# Shaping a nanobody against a bacterial winged helix-turn-helix protein

Our target was a bacterial winged helix-turn-helix domain-containing protein, or possibly one domain of it: MSQDIGEVAGNIWHALDEKKELPISQISKMIKAKDAITYQGLGWLAREGKLCYRTEGRRTFISLNEPALLGRPVKA

Our binder began as this nanobody: DVQLQESGGGLVQAGGSLRLSCAASGSIDSFFAMGWWRQAPGKEREFVARITSNGRTLLADSVKGRFTISIDSAENTLALQMNRLKPEDTAVYYCFALGSSDYWGQGTQVTVSS

The predicted pose of the binder on its target:
């Protein structure tokens, strides 16, 4: 069964919401998707401004920022 | 395009209850999460509660044990049950939806008199 980018982006969002932070290298396995479409889904979330990145040595960790988790606040 | 419409706000005495509803013009099943923020006069917006499309909930500490959030997928509505209301719960409550795009409602006023 093929997956589209929107479905994959949703699966990534849910995995990050549940796990809080994941190494980028583990995301495709976590959501049971091929690497190529996983990076496309990450690109979608990144273009929407939903991701935070943390580097520790040679590893990169991904998390959702607060607006992506709790809703984008409307500025007063 | 999705539009969100809140209902159920009003005036209630402290200790009372209200149930807010949020209706979406599009399919709620396409969202990652839905929830509520609120804003009291002269204050910054405050997160209230959120529920994901797979049923995980998150509530602000100030409302835990008093508020319950739910989605009725058959009715395409988000609900916020607010019990044991306090004057500090007085605010405009805004429904939001997170997904491929993010959406906000127009707000509904909740006023809790002492």

Let us begin with the site, numbering each chain sequentially rather than by an antibody scheme. The binder's CDR1 and CDR2 loops met a helical face bearing the target's G10, W13, H14, D17 and E18. CDR3 reached the target's W44 and K50, and joined framework residues along the target's stretch from L70 to V74.

Every structure here was computed, and every effect on binding was judged from a modelled interface, never measured. Each trial made one or more swaps in the template, meaning the best design so far, and only a variant predicted to be better replaced it.

## Trial 1

We start in CDR3 with D102G, at an aspartate that formed a salt bridge with the target's K50. Bearing this swap, the binder was predicted to bind much less strongly. The variant could not be placed reliably on the target. Glycine offers no charge and loosens a loop, and either effect may have mattered.

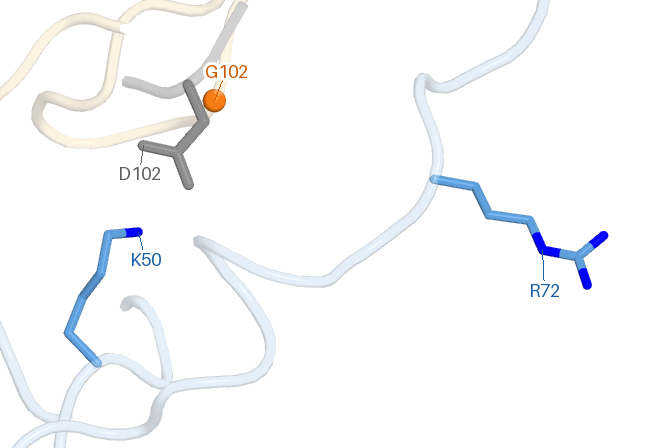
D102G beside the target's K50 and R72, with the old side chain in gray, the new residue in orange and target residues in blue. Dashes in these pictures mark polar contacts in a single prediction; a bond that most other predictions lack is treated as absent in the text.

## Trial 2

Next came F96R, S100Y and D102Y together. The binder's F96 had rested on the target's L70 and G71, S100 on its W44, and D102 had paired with its K50. With the template as the baseline, these swaps sharply lowered predicted affinity. No dependable binding arrangement emerged. Losing the acid while putting a charge beside a leucine plausibly hurt, though we cannot divide the blame.

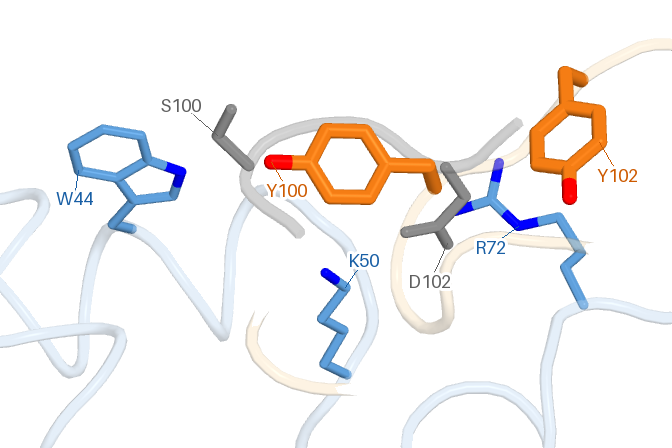
D102Y and S100Y, laid onto the earlier design's pose, near the target's W44, K50 and R72.

## Trial 3

Now consider L98Y, at a CDR3 leucine that lay against the target's G71. Put simply, the swap was predicted to make the binder stick less tightly.

The tyrosine hydrogen-bonded to the target's W13 and touched its K50 and A68. Meanwhile, the binder's A33, F96 and W104 lost their packing with the target's W13, L70 and R72, respectively. The larger ring apparently gained its contacts at its neighbors' expense.

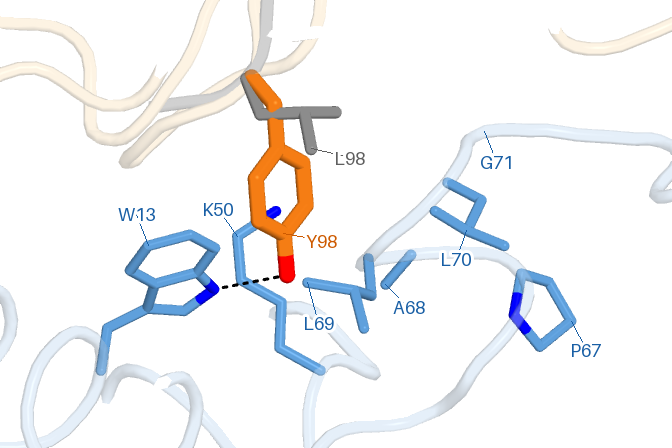
L98Y among the target's W13, K50 and P67 through G71.

## Trial 4

Over in CDR2, R50L replaced an arginine that made a salt bridge with the target's D17 and a hydrogen bond to its L69 backbone. With R50L installed, the design was expected to be an inferior binder. Its position on the target was uncertain, but leucine's side chain can make neither polar interaction, which probably explains the loss.

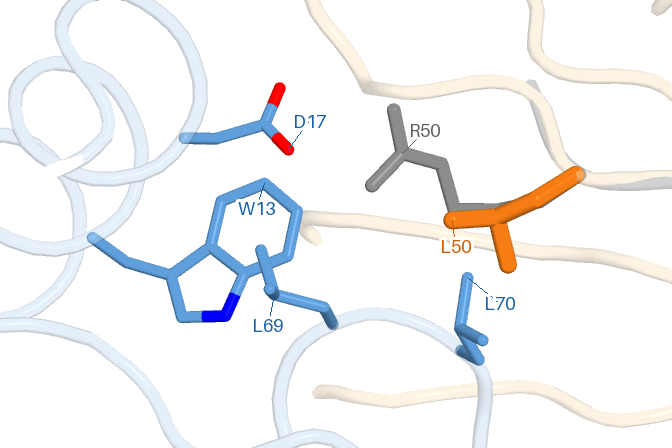
R50L, laid onto the earlier design's pose, with the target's W13, D17, L69 and L70.

## Trial 5

F32V, R56N and F96H changed every CDR at once. The binder's F32 had covered the target's G10 and W13, R56 had engaged its H14, D17 and E18, and F96 had met its L70 and G71. Judged against the template, the variant's predicted hold was far looser. There was no trustworthy structure to inspect. Reduced hydrophobic packing and removal of the salt bridge from R56 to the target's D17 are both candidate causes.

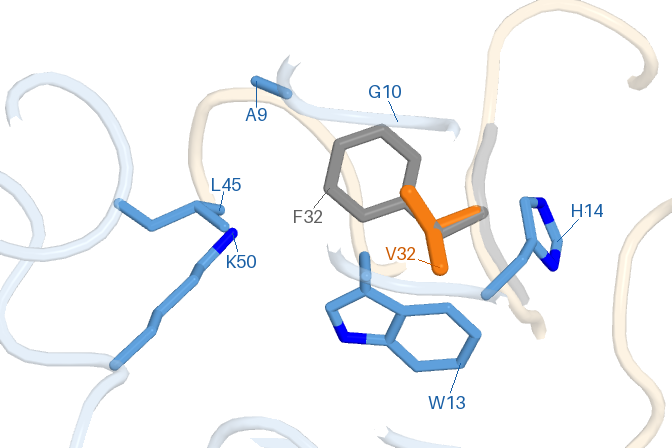
F32V, laid onto the earlier design's pose, near the target's A9, G10, W13 and L45.

## Trial 6

Back in CDR3, S100L changed a serine that touched the target's W44. Bearing this swap, the binder was predicted to bind more strongly, and the variant became the template.

The leucine lay against both G6 and W44 of the target, and its backbone hydrogen-bonded to that tryptophan. A glycine leaves room on a helix surface, and a branched hydrophobic side chain seems to have suited that space beside the aromatic ring.

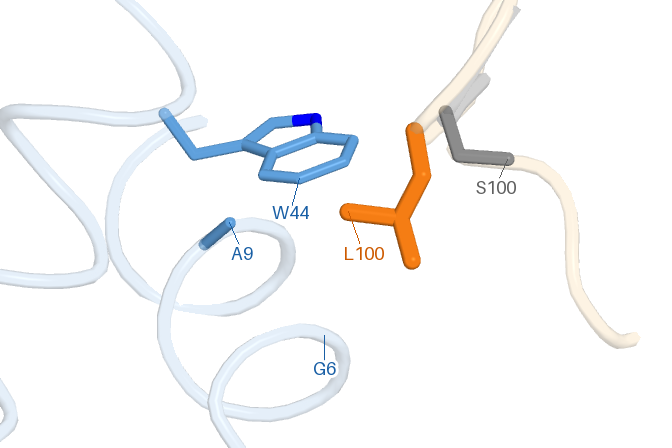
S100L with the target's G6, A9 and W44.

## Trial 7

In CDR1, A33L changed an alanine that sat against the target's W13. With the template as the baseline, this swap greatly lowered computed affinity.

The leucine still touched the target's W13 and also reached its G71. The binder's F96, however, left the target's L70 and picked up its R72 and P73. The likely lesson is that alanine already filled the available room, so extra bulk rearranged the surrounding interface.

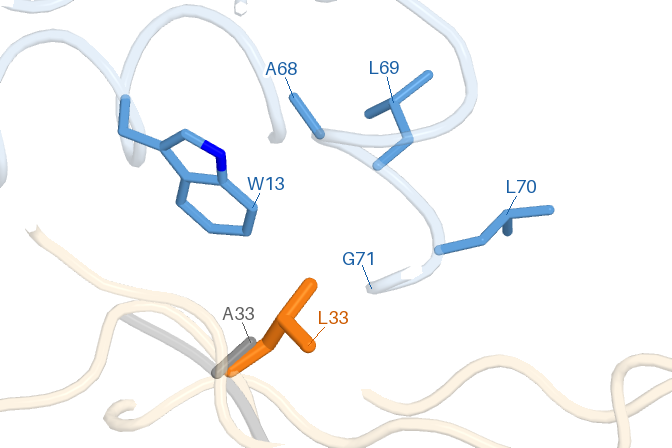
A33L with the target's W13 and A68 through G71.

## Trial 8

Here F32L, L98F and L100Y arrived together. The binder's F32 had touched the target's A9, G10 and W13, L98 its G71, and L100 its G6 and W44. Put simply, the modelled binder stuck far less tightly.

The binder's L32 no longer reached the target's A9, Y100 lost its W44, and F98 gained its W13. The binder's D102 also switched its salt bridge from the target's K50 to R72. This suggests that CDR3 settled differently, although no single swap can be held responsible.

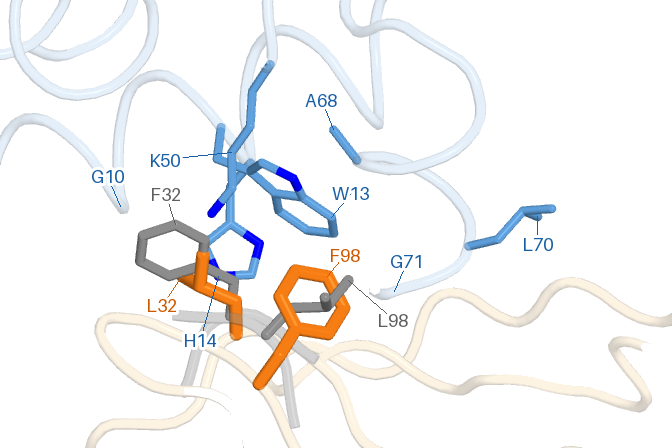
F32L and L98F near the target's G10, W13, K50 and G71.

## Trial 9

This trial combined T52D, S53A and L100F. The binder's T52 had leaned on the target's W13, S53 had hydrogen-bonded to its H14, and L100 had met its G6 and W44. With these installed, the design was predicted to be an inferior binder.

The new aspartate sat near the target's D17, where like charges may have repelled. The alanine only grazed the target's H14, and the phenylalanine kept leucine's packing partners but lost the backbone hydrogen bond. Any of these could have contributed.

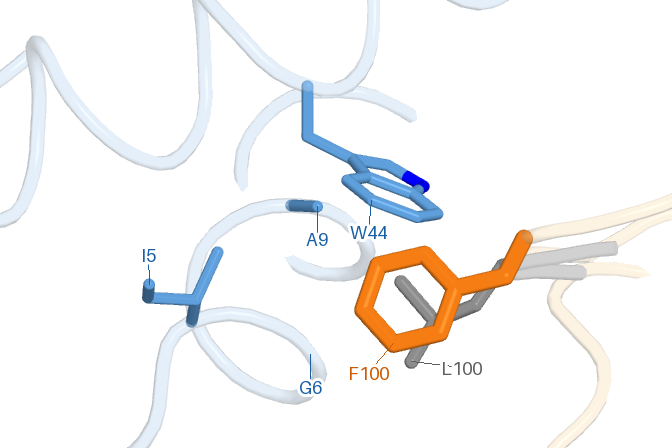
L100F with the target's I5, G6, A9 and W44.

## Trial 10

R50L returned, now on the template carrying L100, where the arginine still linked the target's D17 and L69 backbone. Judged against that template, the variant's computed hold was far looser.

This time we could inspect the model. The leucine found no lasting partner, and the binder's L98 shifted from the target's G71 to its W13 and K50. The arginine therefore appears to have tied separate parts of the site together and helped seat the binder.

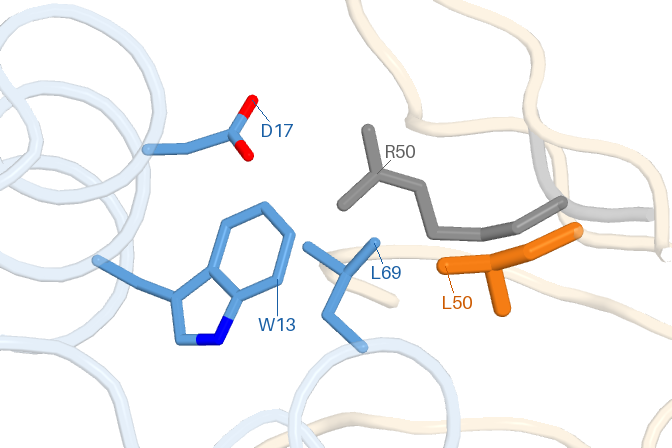
R50L with the target's W13, D17 and L69.

## Trial 11

L100Q revisited the leucine lying against the target's G6 and W44. Bearing this swap, the binder was expected to bind less strongly. Glutamine touched the same residues, but the backbone hydrogen bond to the target's W44 disappeared. Since serine also fared worse than leucine, the position seems to reward a nonpolar shape that lets the backbone settle into place.

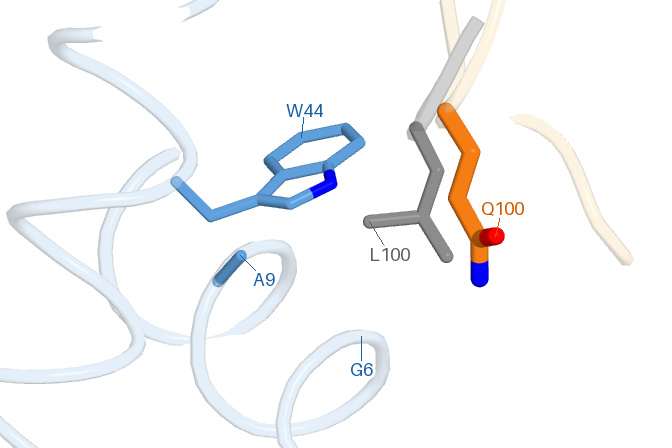
L100Q beside the target's G6, A9 and W44.

## Trial 12

In CDR2, L58I exchanged a leucine that only brushed the target's L70 for its isomer. With the template as the baseline, the swap raised predicted affinity, so I58 was carried forward alongside L100.

The isoleucine made steady contact with the target's L70. Size and hydrophobicity hardly changed, so branching closer to the backbone probably put the side chain's bulk where the target could meet it.

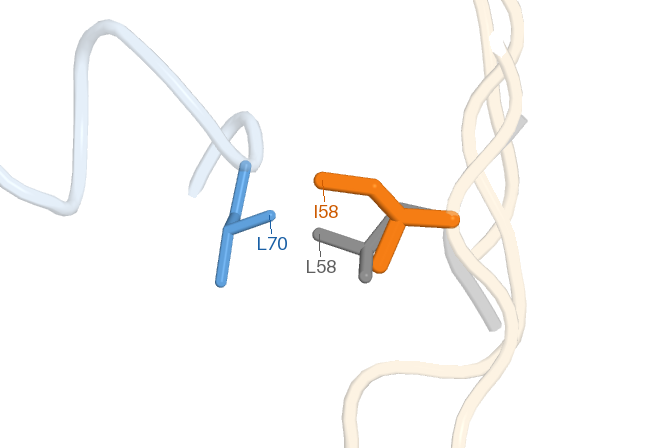
L58I next to the target's L70.

## Trial 13

Now take F32L, R56A and L100S. The binder's F32 had covered the target's G10 and W13, R56 had paired with its D17 and touched its E18, and L100 had met its G6 and W44. Put simply, the binder was predicted to stick far less tightly. The complex had no reliable geometry. Serine had already done worse than leucine at position 100, and trimming the other side chains may have compounded that.

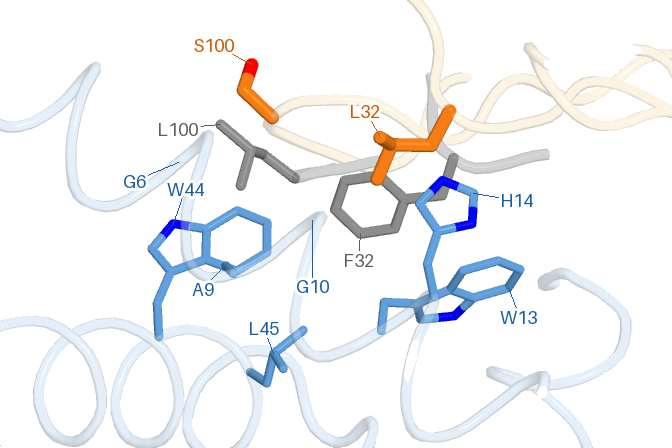
F32L and L100S with the target's G6, G10, W13 and W44.

## Trial 14

F32W, N54L and T57I came as a set. The binder's F32 had rested on the target's G10 and W13, N54 had skimmed its H14, and T57 had no consistent partner. With these installed, the design was predicted to be a superior binder, and all three entered the template.

The tryptophan spread across the target's A9, G10, W13 and L45, the leucine settled against its H14, and the isoleucine still made no regular contact. Broader nonpolar coverage is a reasonable explanation, but none of these swaps was tested alone.

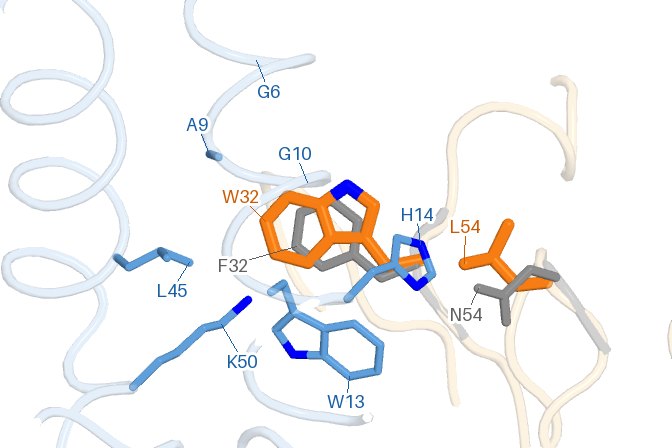
F32W and N54L with the target's A9, G10, W13, H14 and L45.

## Trial 15

Then came S53K, F96N and D102L. The binder's S53 had hydrogen-bonded to the target's H14, F96 had lain on its L70 and G71, and D102 had paired with its K50. Judged against the template, the variant's modelled hold was looser.

The lysine scarcely met the target's H14. The asparagine hydrogen-bonded to the target's L70 backbone, and the leucine touched its L70 and G71. Yet the salt bridge was gone, as were the binder's W37 hydrogen bonds and F47 packing on that same stretch. The new contacts apparently did not repay those losses.

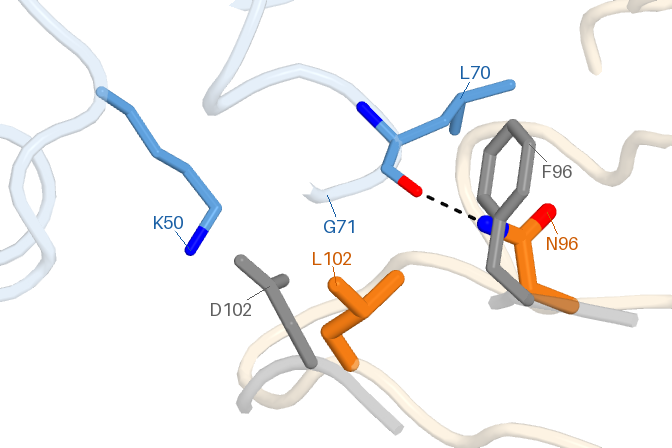
F96N and D102L near the target's K50, L70 and G71.

## Trial 16

I58F put a ring in place of the isoleucine touching the target's L70. Bearing this swap, the binder was computed to bind less strongly.

Phenylalanine kept that contact, while the binder's R56 lost a hydrogen bond to the target's D17 backbone but also moved clear of its like-charged K20. The ring may have disturbed CDR2, though these mixed changes do not settle the cause.

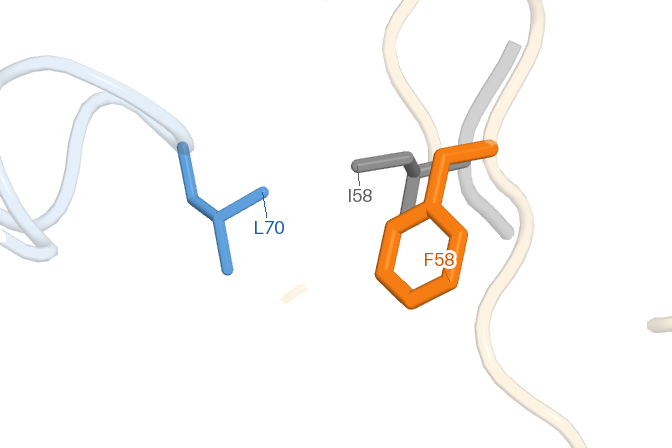
I58F beside the target's L70.

## Trial 17

T52S removed a methyl group from the threonine leaning on the target's W13. With the template as the baseline, predicted affinity stayed about level, and T52 was retained. Serine still touched the same tryptophan, suggesting that the methyl group added little.

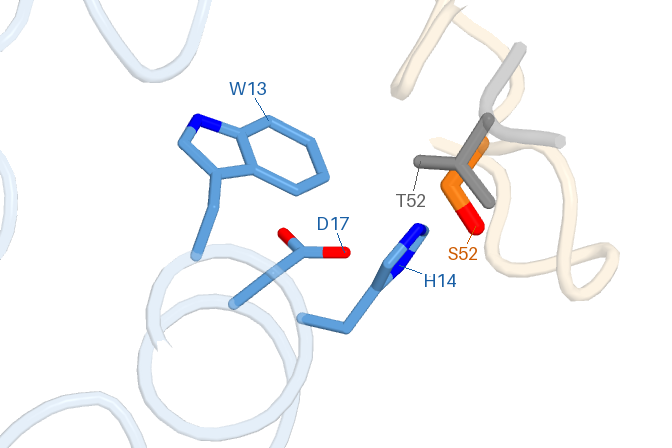
T52S with the target's W13, H14 and D17.

## Trial 18

L54H changed the leucine resting on the target's H14. Put simply, the binder was predicted to stick about as before, so the template kept L54. Histidine preserved the contact, and the binder's W104 gained a hydrogen bond to the target's G71 backbone without evident benefit. Either side chain seemed able to cover this spot.

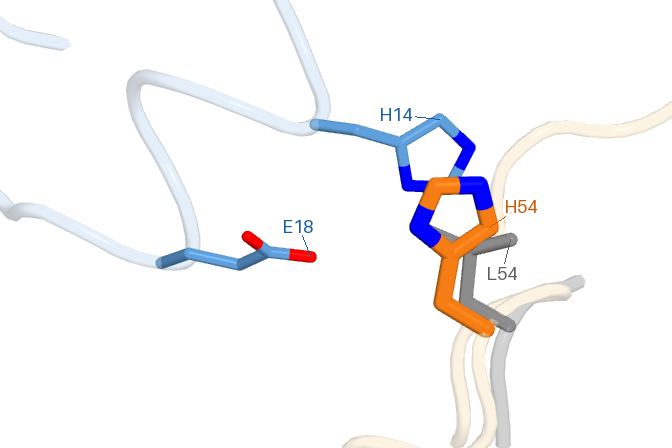
L54H near the target's H14 and E18.

## Trial 19

S53T added a methyl group to the serine that hydrogen-bonded to the target's H14. With S53T installed, the design was expected to be a roughly equivalent binder, and S53 stayed. Threonine made only glancing contact with that histidine, while the binder's W104 picked up the target's G71. Either the hydrogen bond mattered little, or the new packing offset its loss.

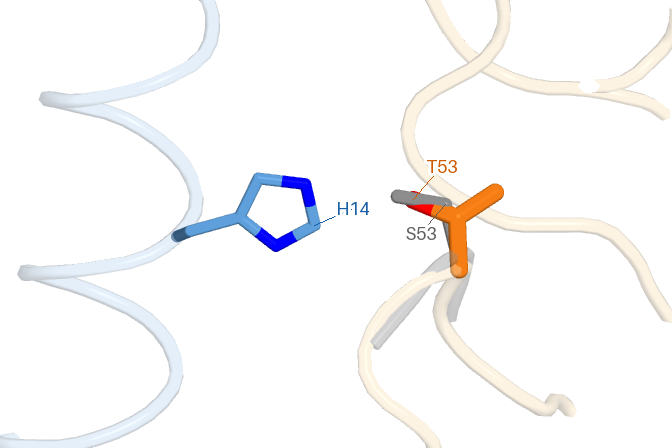
S53T next to the target's H14.

## What this target wants

The best design carried F32W, N54L, T57I, L58I and S100L, and was predicted to bind far better than the start, with a confidently modelled interface: DVQLQESGGGLVQAGGSLRLSCAASGSIDSFWAMGWWRQAPGKEREFVARITSLGRIILADSVKGRFTISIDSAENTLALQMNRLKPEDTAVYYCFALGLSDYWGQGTQVTVSS

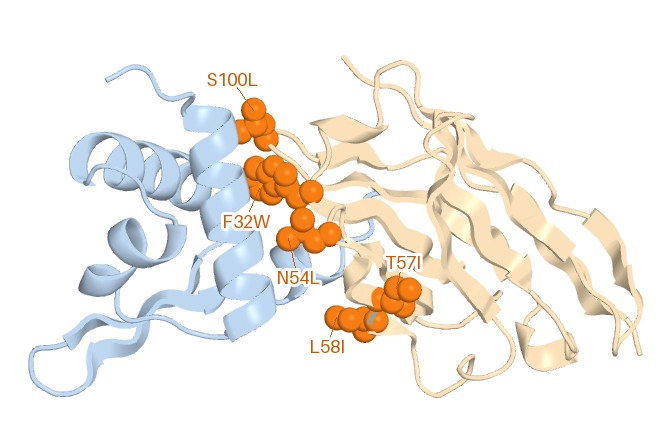
The final complex, with the target in pale blue, the binder in pale orange and side chains that differ from the start as orange spheres.

So what should we take away? The predictions favor complementary charges: an arginine at binder position 50 for the target's D17 and L69 backbone, and an aspartate at 102 for its K50. The binder's R56 also paired with the target's D17, but was changed only alongside other residues.

Around those anchors, they favor closely fitted nonpolar side chains. That means leucine at 100 against the target's G6 and W44, isoleucine at 58 against its L70, and probably tryptophan at 32 across its A9, G10, W13 and L45. The binder's aromatic W37, F47, F96 and W104 lined the target's L70 to V74 stretch, and several poorer variants lost contacts there. Binder positions 52, 53 and 54 were more forgiving, accepting serine, threonine and histidine, respectively.

Finally, the predictions argue against removing the charged anchors, putting a polar side chain at binder position 100, or adding bulk at 33, 58 or 98. An acid facing the target's D17 is also suspect. They favor a side chain that fills the available space while leaving its neighbors' contacts intact.